Substitutions in a minibinder designed against LptE

A phenylalanine projects from a helix of the target, the LPS assembly lipoprotein LptE from Hyphomicrobiales, into a group of mostly nonpolar side chains on a 63-residue minibinder. All structures and effects described here are predicted, and none is measured.

Target sequence: MSLLVSACGFTPLYAPHGQDIGIVSTLASIAVQAPNDSVNRALRISLEDKLHANGLAAPQYTLVLTSALTKSDVALQQDTEVTRSNLTLRTTFNLQNLETGETEYQAKAFGIVAYNRVTSEFANIIAERDAEARVANQVAQEIHTKLAIYFERLTSQQGAS

Starting binder sequence: PHYNMAALFGDDEMAELRKVLAAVERGDTERARRIFSALFGLDPEKTELTPENFEEFWRAIVQ

Backbone model:
């Protein structure tokens, strides 16, 4: 309901111009495929929330995600113990058309976040999962934006012809 | 706003955590510690798992 565009003089707050019902419907038709580890699960959930904000449509595309998560530690100056970590998530996504079987669009997205490590193993499990969710949300936002731009450009090319 | 952390754990991970919970509820802390340590790649001999700290961890996940 959030992304409706009409031909009248009122434009919804976050809907793009003119072709927006078509783009919203197209994004809703993208099925996300990702591995089932913790960061890829967070990425899939966050991306699906964005793509399917207005409901699911019958699948027309599969979006295949390939991710690499890198953790790098930065020692804070207290007692040489590692107390801060950066998570970098690099994702390649491939948009496959289910009817033709072809990859129509491929691109990359990138995110980085930090979290603190403490002596409690239980607290560190939670902190890492929270950081994974935060970096996954950054990457999901970038993927969503790039997909929206791709379909907007595709529609403009068809309209220009 | 905070995500429900259970959504960040897969079905297989949640199934293992439920086994830990059941072991804790039976008082079998040694089994609970082994399952928990294996799930998260921890050394079971250095992992301190008590009913109290696991229940706090579980509550943070499932609210």
């Amino acid at each position: 309901m959030s992304l409706l565009v009409s031909a009248c003089g009122f434009t919804p707050l976050y809907a793009p111009h003119g072709q927006d019902i078509g783009i919203v419907s197209t994004l809703a038709s993208i099925a996300v495929q990702a591995p089932n580890d913790s960061v890829n699960r967070a990425l899939r959930i966050s991306l699906e929330d964005k793509l399917h904000a207005n409901g699911l449509a019958a699948p027309q595309y599969t979006l295949v995600l390939t991710s690499a998560l890198t953790k790098s530690d930065v020692a804070l100056q207290q007692d040489t113990e590692v107390t801060r970590s950066n998570l970098t998530l690099r994702t390649t996504f491939n948009l496959q058309n289910l009817e033709t079987g072809e990859t129509e669009y491929q691109a990359k997205a990138f995110g980085i976040v930090a979290y603190n490590r403490v002596t409690s193993e239980f607290a560190n499990i939670i902190a890492e999962r929270d950081a994974e969710a935060r970096v996954a949300n950054q990457v999901a936002q970038e993927i969503h934006t790039k997909l929206a731009i791709y379909f907007e450009r595709l529609t403009s090319q068809q309209g220009a012809s | 706003p905070h995500y429900n952390m259970a959504a960040l754990f897969g079905d297989d991970e949640m199934a293992e955590l439920r086994k830990v919970l059941a072991a804790v509820e039976r008082g079998d802390t040694e089994r609970a510690r082994r399952i928990f340590s294996a799930l998260f790649g921890l050394d079971p001999e250095k992992t301190e798992l008590t009913p109290e700290n696991f229940e706090e961890f579980w509550r943070a996940i499932v609210q």

That residue, target Phe122, initially meets binder Phe36, Leu49, Asn53 and Phe57, with target Ile125 and Ile126 alongside. Nearby, target Arg41 and Arg129 form salt bridges with binder Glu13 and hydrogen bonds with the backbone of binder Leu8. Each variant is compared with its parent, the best design up to that point.

Variant 1 changes binder leucine 49 to methionine, and the predicted effect is positive. Both side chains reach from a loop to target Phe122, but in the variant binder Phe54 also meets that ring. The flexible, unbranched methionine may let its neighbours settle more closely around it. This design becomes the parent.

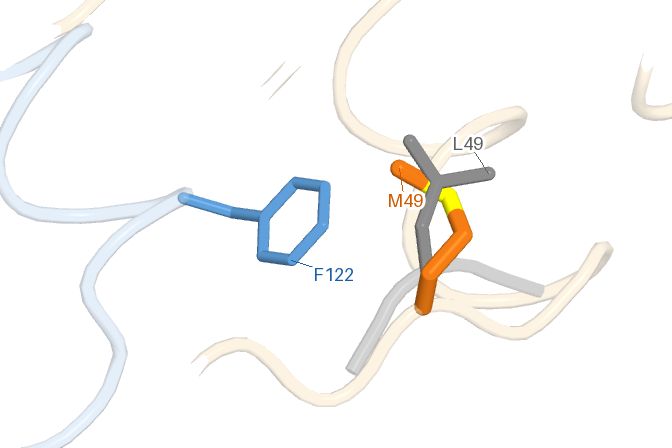
Binder leucine 49 (gray) to methionine (orange), with target Phe122 (blue). The close-ups each come from a single predicted structure, whose polar contacts are dashed; the text follows the consensus of the predictions, so the two can differ.

Variant 2, leucine 42 to valine, is predicted to be neutral. This binder loop position rests against target Glu121 with either side chain, and binder Thr47 gains a contact with target Phe122. The extra length of leucine appears dispensable, and the parent is retained.

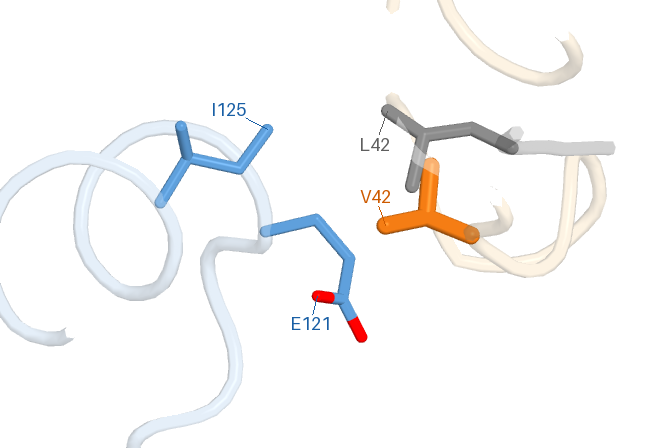
Leucine 42 to valine, beside target Glu121 and Ile125.

In variant 3, changing glutamate 13 to arginine is expected to hurt greatly. The salt bridges from the binder's first helix to target Arg41 and Arg129 give way to a positive charge near Arg129. Binder Leu8 also loses its hold on target Arg129 and Ala133. New backbone hydrogen bonds from binder Ala7 and Phe9 to target Arg41 apparently cannot offset the repulsion and lost charge pairing. Glutamate stays.

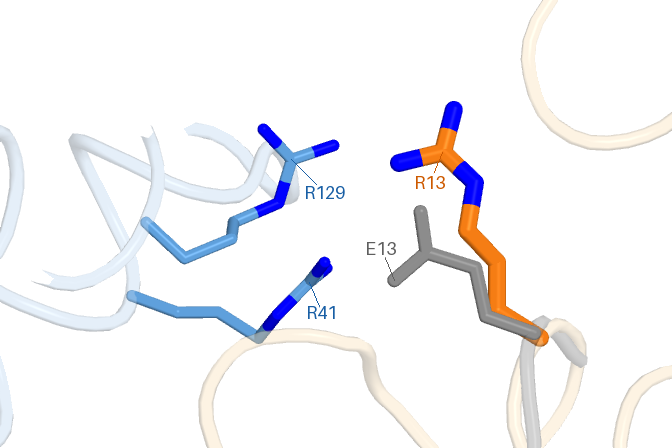
Glutamate 13 to arginine, with target Arg41 and Arg129.

Variant 4 takes asparagine 53 to serine and is predicted to be deleterious. Serine, in the binder's third helix, still touches target Phe122, while binder Tyr3 loses contact with target Ala133. The smaller side chain may cover the aromatic ring less fully, and it is not adopted.

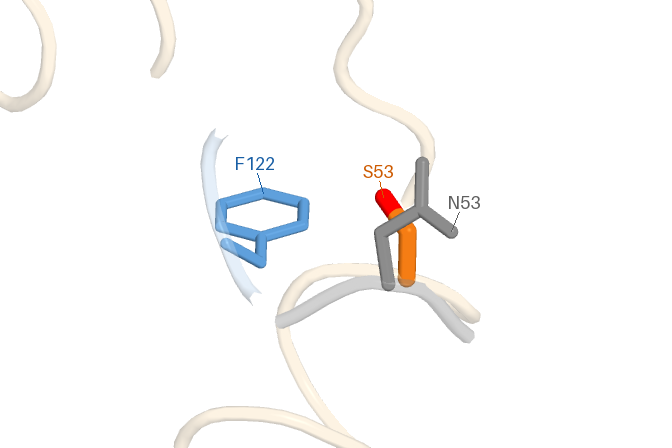
Asparagine 53 to serine, next to target Phe122.

For variant 5, phenylalanine 36 to leucine, the predicted effect is negative. From the binder's second helix, phenylalanine spans target Phe122 and Ile125, whereas leucine reaches only Phe122. Binder Phe54 also parts from that target ring. A broad aromatic face seems better suited to covering both residues, and the parent stands.

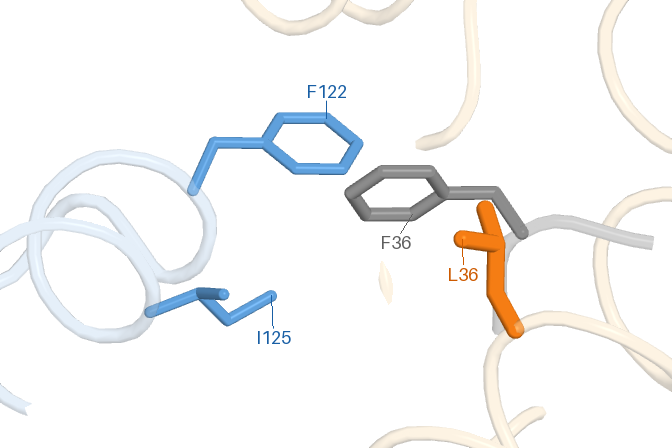
Phenylalanine 36 to leucine, with target Phe122 and Ile125.

Variant 6 converts phenylalanine 54 to tyrosine, with no appreciable change expected. Either ring in the binder's third helix lies against target Phe122, which suggests that the added hydroxyl is accommodated but contributes little. Phenylalanine is kept.

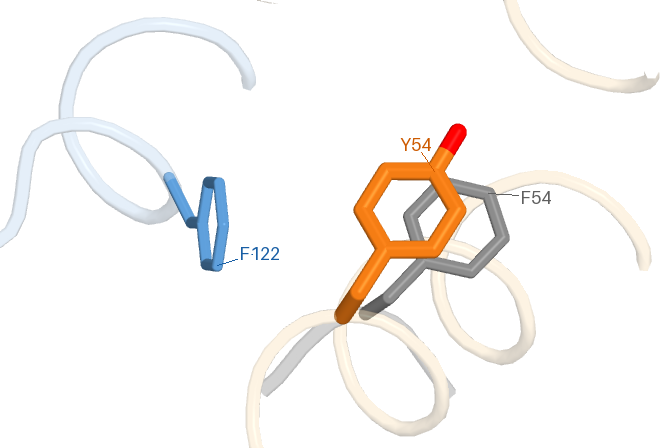
Phenylalanine 54 to tyrosine, beside target Phe122.

Variant 7 combines alanine 7 to glycine with phenylalanine 40 to leucine, and the pair is expected to hurt. Binder loop position 7 loses its faint contact with target Arg41 and Ile45, while position 40, in the second helix, still meets target Ile125. Binder Tyr3, Met5 and Leu8 lose or exchange contacts around target Asp130 and Ala133. A looser loop or reduced nonpolar bulk could be responsible, but the two cannot be separated. Neither substitution is retained.

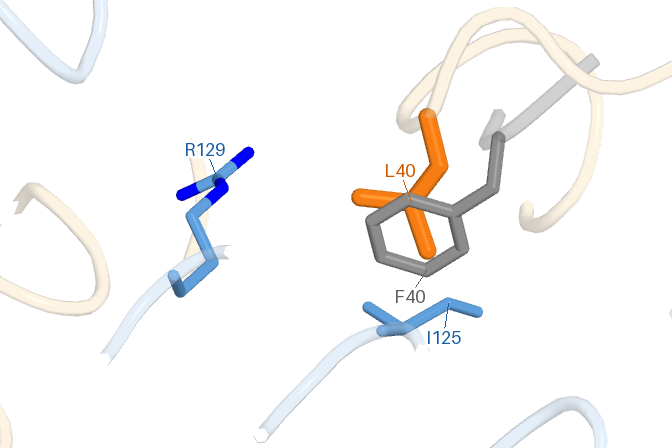
Phenylalanine 40 to leucine, with target Ile125 and Arg129.

Changing glutamate 48 to valine, in variant 8, is predicted to be neutral. The binder's loop glutamate only grazes target Phe122, and valine makes similarly marginal contact with target Glu121 and Phe122. The position is probably too peripheral for a nonpolar side chain to bury much surface, and the parent is unchanged.

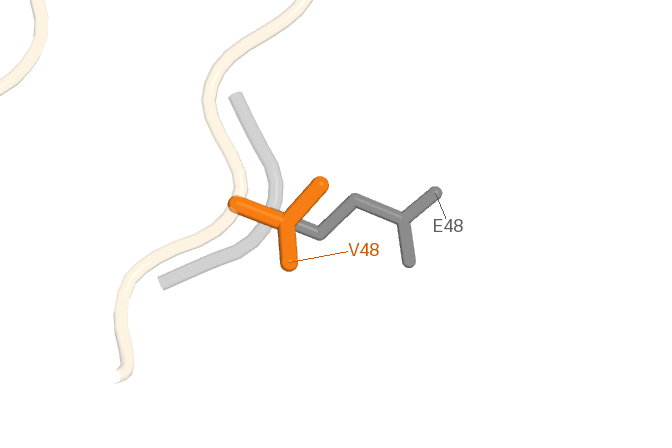
Glutamate 48 to valine, with no target residue near enough to draw.

Variant 9 carries asparagine 4 to proline, arginine 31 to glutamate and glutamate 56 to alanine, which together are predicted to be beneficial. These binder positions lie in the opening loop, second helix and third helix, respectively, and none engages the target consistently before or after. Elsewhere, binder Thr47 gains contact with target Phe122, and binder Leu8 leaves target Ala133. The contacts do not explain the gain, although proline can stiffen a loop and alanine favors helices. All three pass into the new parent.

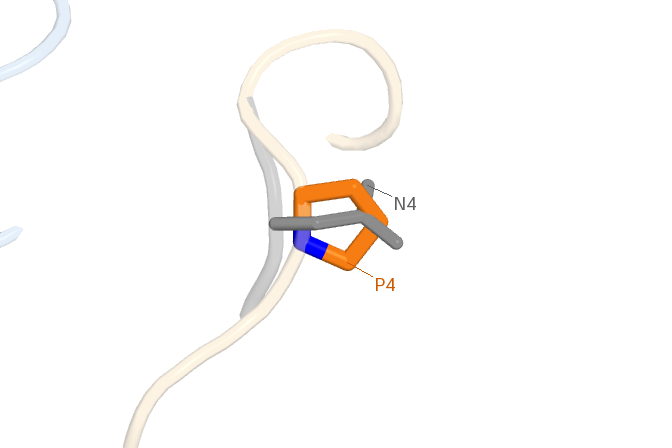
Asparagine 4 to proline, with no target residue close enough to show.

Variant 10 applies asparagine 53 to serine to this parent, and the predicted effect is negative. Serine keeps its contact with target Phe122, but binder Thr47 separates from that ring and binder Ala60 from target Ile126. A penalty in both backgrounds suggests that asparagine supports the surrounding packing, and it stays.

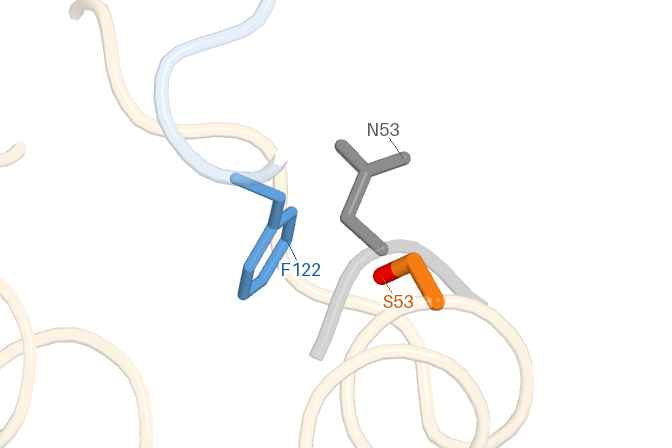
Asparagine 53 to serine, shown with target Phe122.

Variant 11, threonine 47 to valine together with valine 62 to glutamine, is expected to help. Binder loop position 47 remains against target Phe122, now with a methyl group in place of a hydroxyl, plausibly a better match for the ring. Position 62, in the third helix, has no persistent target contact in either form. Binder Pro1 gains contact with target Asp49, while binder Ile61 eases away from target Ile126. Neither substitution can be credited alone, and both are carried forward.

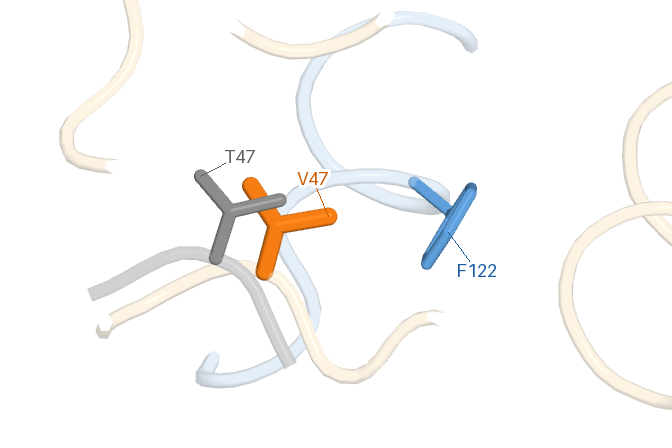
Threonine 47 to valine, beside target Phe122.

Variant 12 joins alanine 7 to leucine, methionine 49 to leucine and asparagine 53 to serine, and is predicted to be strongly deleterious. Binder position 7 still only brushes target Arg41 and Ile45, positions 49 and 53 still meet target Phe122, and binder Phe9 gains contact with target Ile125. These contacts leave the size of the loss unexplained. Leu49 and Ser53 are each the less favored residue in earlier comparisons, so their costs may add, while the part played by Leu7 is unknown. The set is discarded.

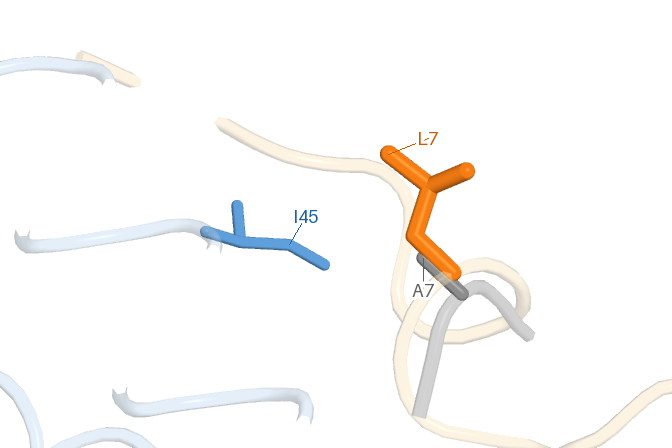
Alanine 7 to leucine, near target Ile45.

In variant 13, glutamate 13 to lysine has a large negative predicted effect. The variant cannot be placed reliably on the target, so its contacts are uncertain. Like arginine, lysine puts a positive charge where the binder's glutamate pairs with target Arg41 and Arg129, making charge reversal the likely common cause. The parent is retained.

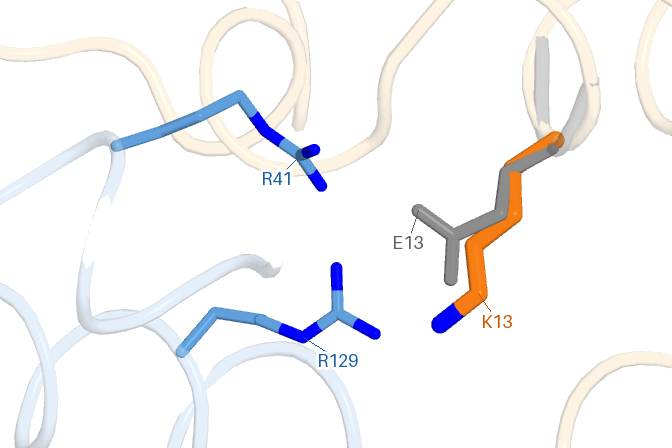
Glutamate 13 to lysine, overlaid on the parent's pose, with target Arg41 and Arg129.

Variant 14 changes methionine 5 to leucine and is predicted to be beneficial. In the binder's opening loop, methionine lies against target Ile126, Arg129 and Asp130. Leucine keeps Arg129 and Asp130 but gives up Ile126, and binder Leu8 newly reaches target Ser38. The more compact, less flexible side chain may seat the loop better. This variant becomes the parent.

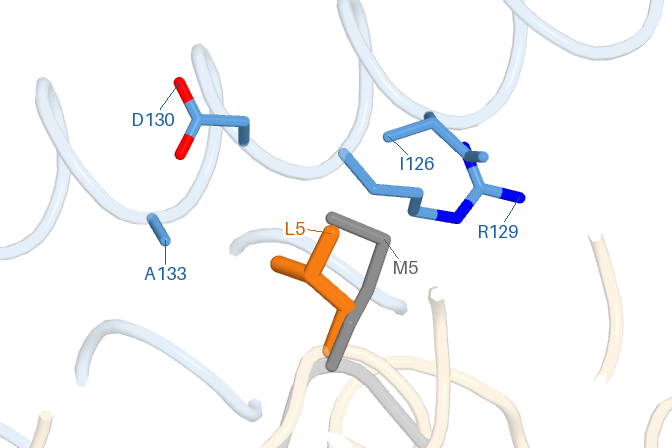
Methionine 5 to leucine, among target Ile126, Arg129, Asp130 and Ala133.

Variant 15, histidine 2 to arginine, is expected neither to help nor to hurt. Neither residue makes a lasting target contact from this end of the binder's opening loop, so the added charge appears to find no partner. Histidine remains.

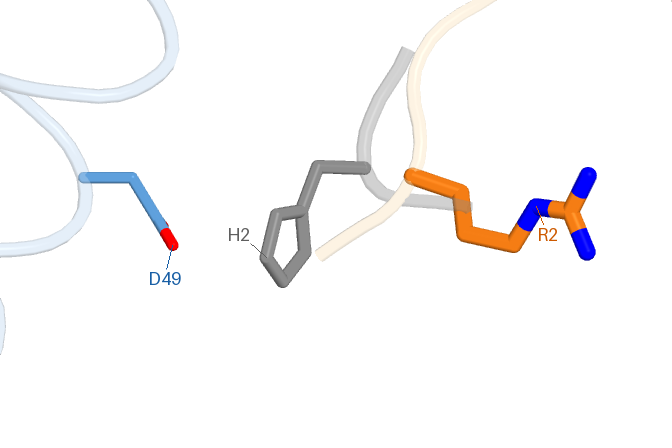
Histidine 2 to arginine, with target Asp49.

Variant 16 comprises tyrosine 3 to histidine, lysine 46 to glutamate and alanine 60 to arginine, and the net predicted effect is neutral. Binder His3 keeps tyrosine's contact with target Ile45 and adds a hydrogen bond to target Asp49. In the third helix, binder Arg60 leans on target Ile126, which alanine scarcely reaches. However, binder loop residue Glu46 brings a negative charge near target Glu121. Gains and repulsion may cancel, or each may be small. None of the three is kept.

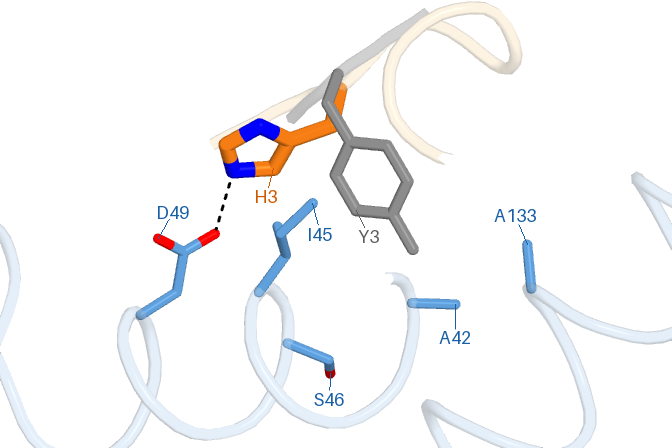
Tyrosine 3 to histidine, with target Ala42, Ile45, Ser46, Asp49 and Ala133.

In variant 17, isoleucine 61 to tyrosine is expected to hurt severely. Both side chains, in the binder's third helix, only skim target Ile126. The losses appear elsewhere, as binder Leu5 leaves target Asp130 and binder Leu8 no longer rests against target Ser38 and Arg129. The bulkier ring may disturb the binder's own packing and so displace the opening loop. Isoleucine stays.

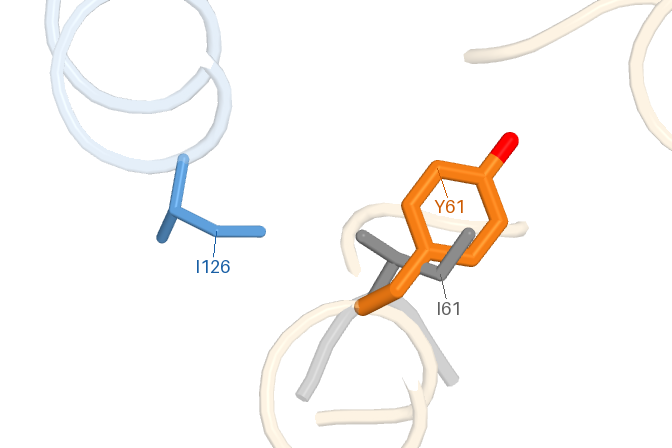
Isoleucine 61 to tyrosine, near target Ile126.

The best design overall is variant 14, which differs from the start by Pro4, Leu5, Glu31, Val47, Met49, Ala56 and Gln62. Their combined predicted effect is strongly positive, and the interface is modelled with confidence.

Final binder sequence: PHYPLAALFGDDEMAELRKVLAAVERGDTEEARRIFSALFGLDPEKVEMTPENFEAFWRAIQQ

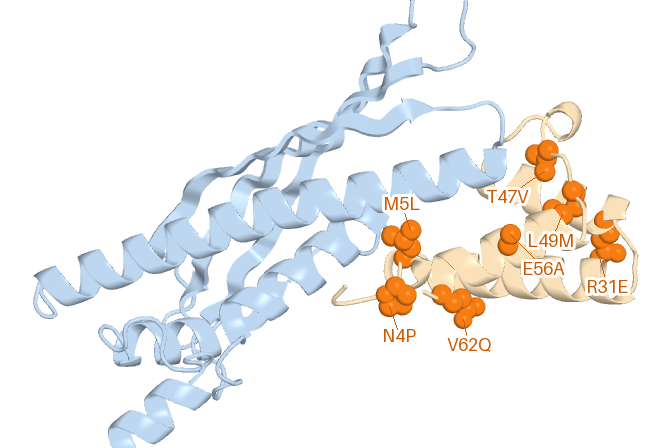
The final complex, with the target in pale blue, the binder in pale orange and side chains that differ from the start as orange spheres.

The predictions favor a binder that encloses target Phe122 and the neighbouring isoleucines in a largely nonpolar surface. Binder Phe36, Phe40 and Phe57 supply aromatic rings, Val47, Met49 and Asn53 complete the enclosure, and leucine or valine at position 42 borders target Glu121. Single substitutions support phenylalanine over leucine at 36, methionine over leucine at 49 and asparagine over serine at 53. Evidence for Phe40 and Val47 comes from combined substitutions, and for Phe57 from contacts alone.

Opposite target Arg41 and Arg129, the predictions favor glutamate at binder position 13, which retains its salt bridge to Arg41 in the final model. They also favor an opening loop that lays binder Tyr3, Leu5, Leu8 and Phe9 against the target and offers the Leu8 backbone to target Arg41. The changes to avoid in the binder are a positive charge at position 13, smaller side chains at 36 and 53, and a bulky tyrosine at 61, even though that position hardly meets the target.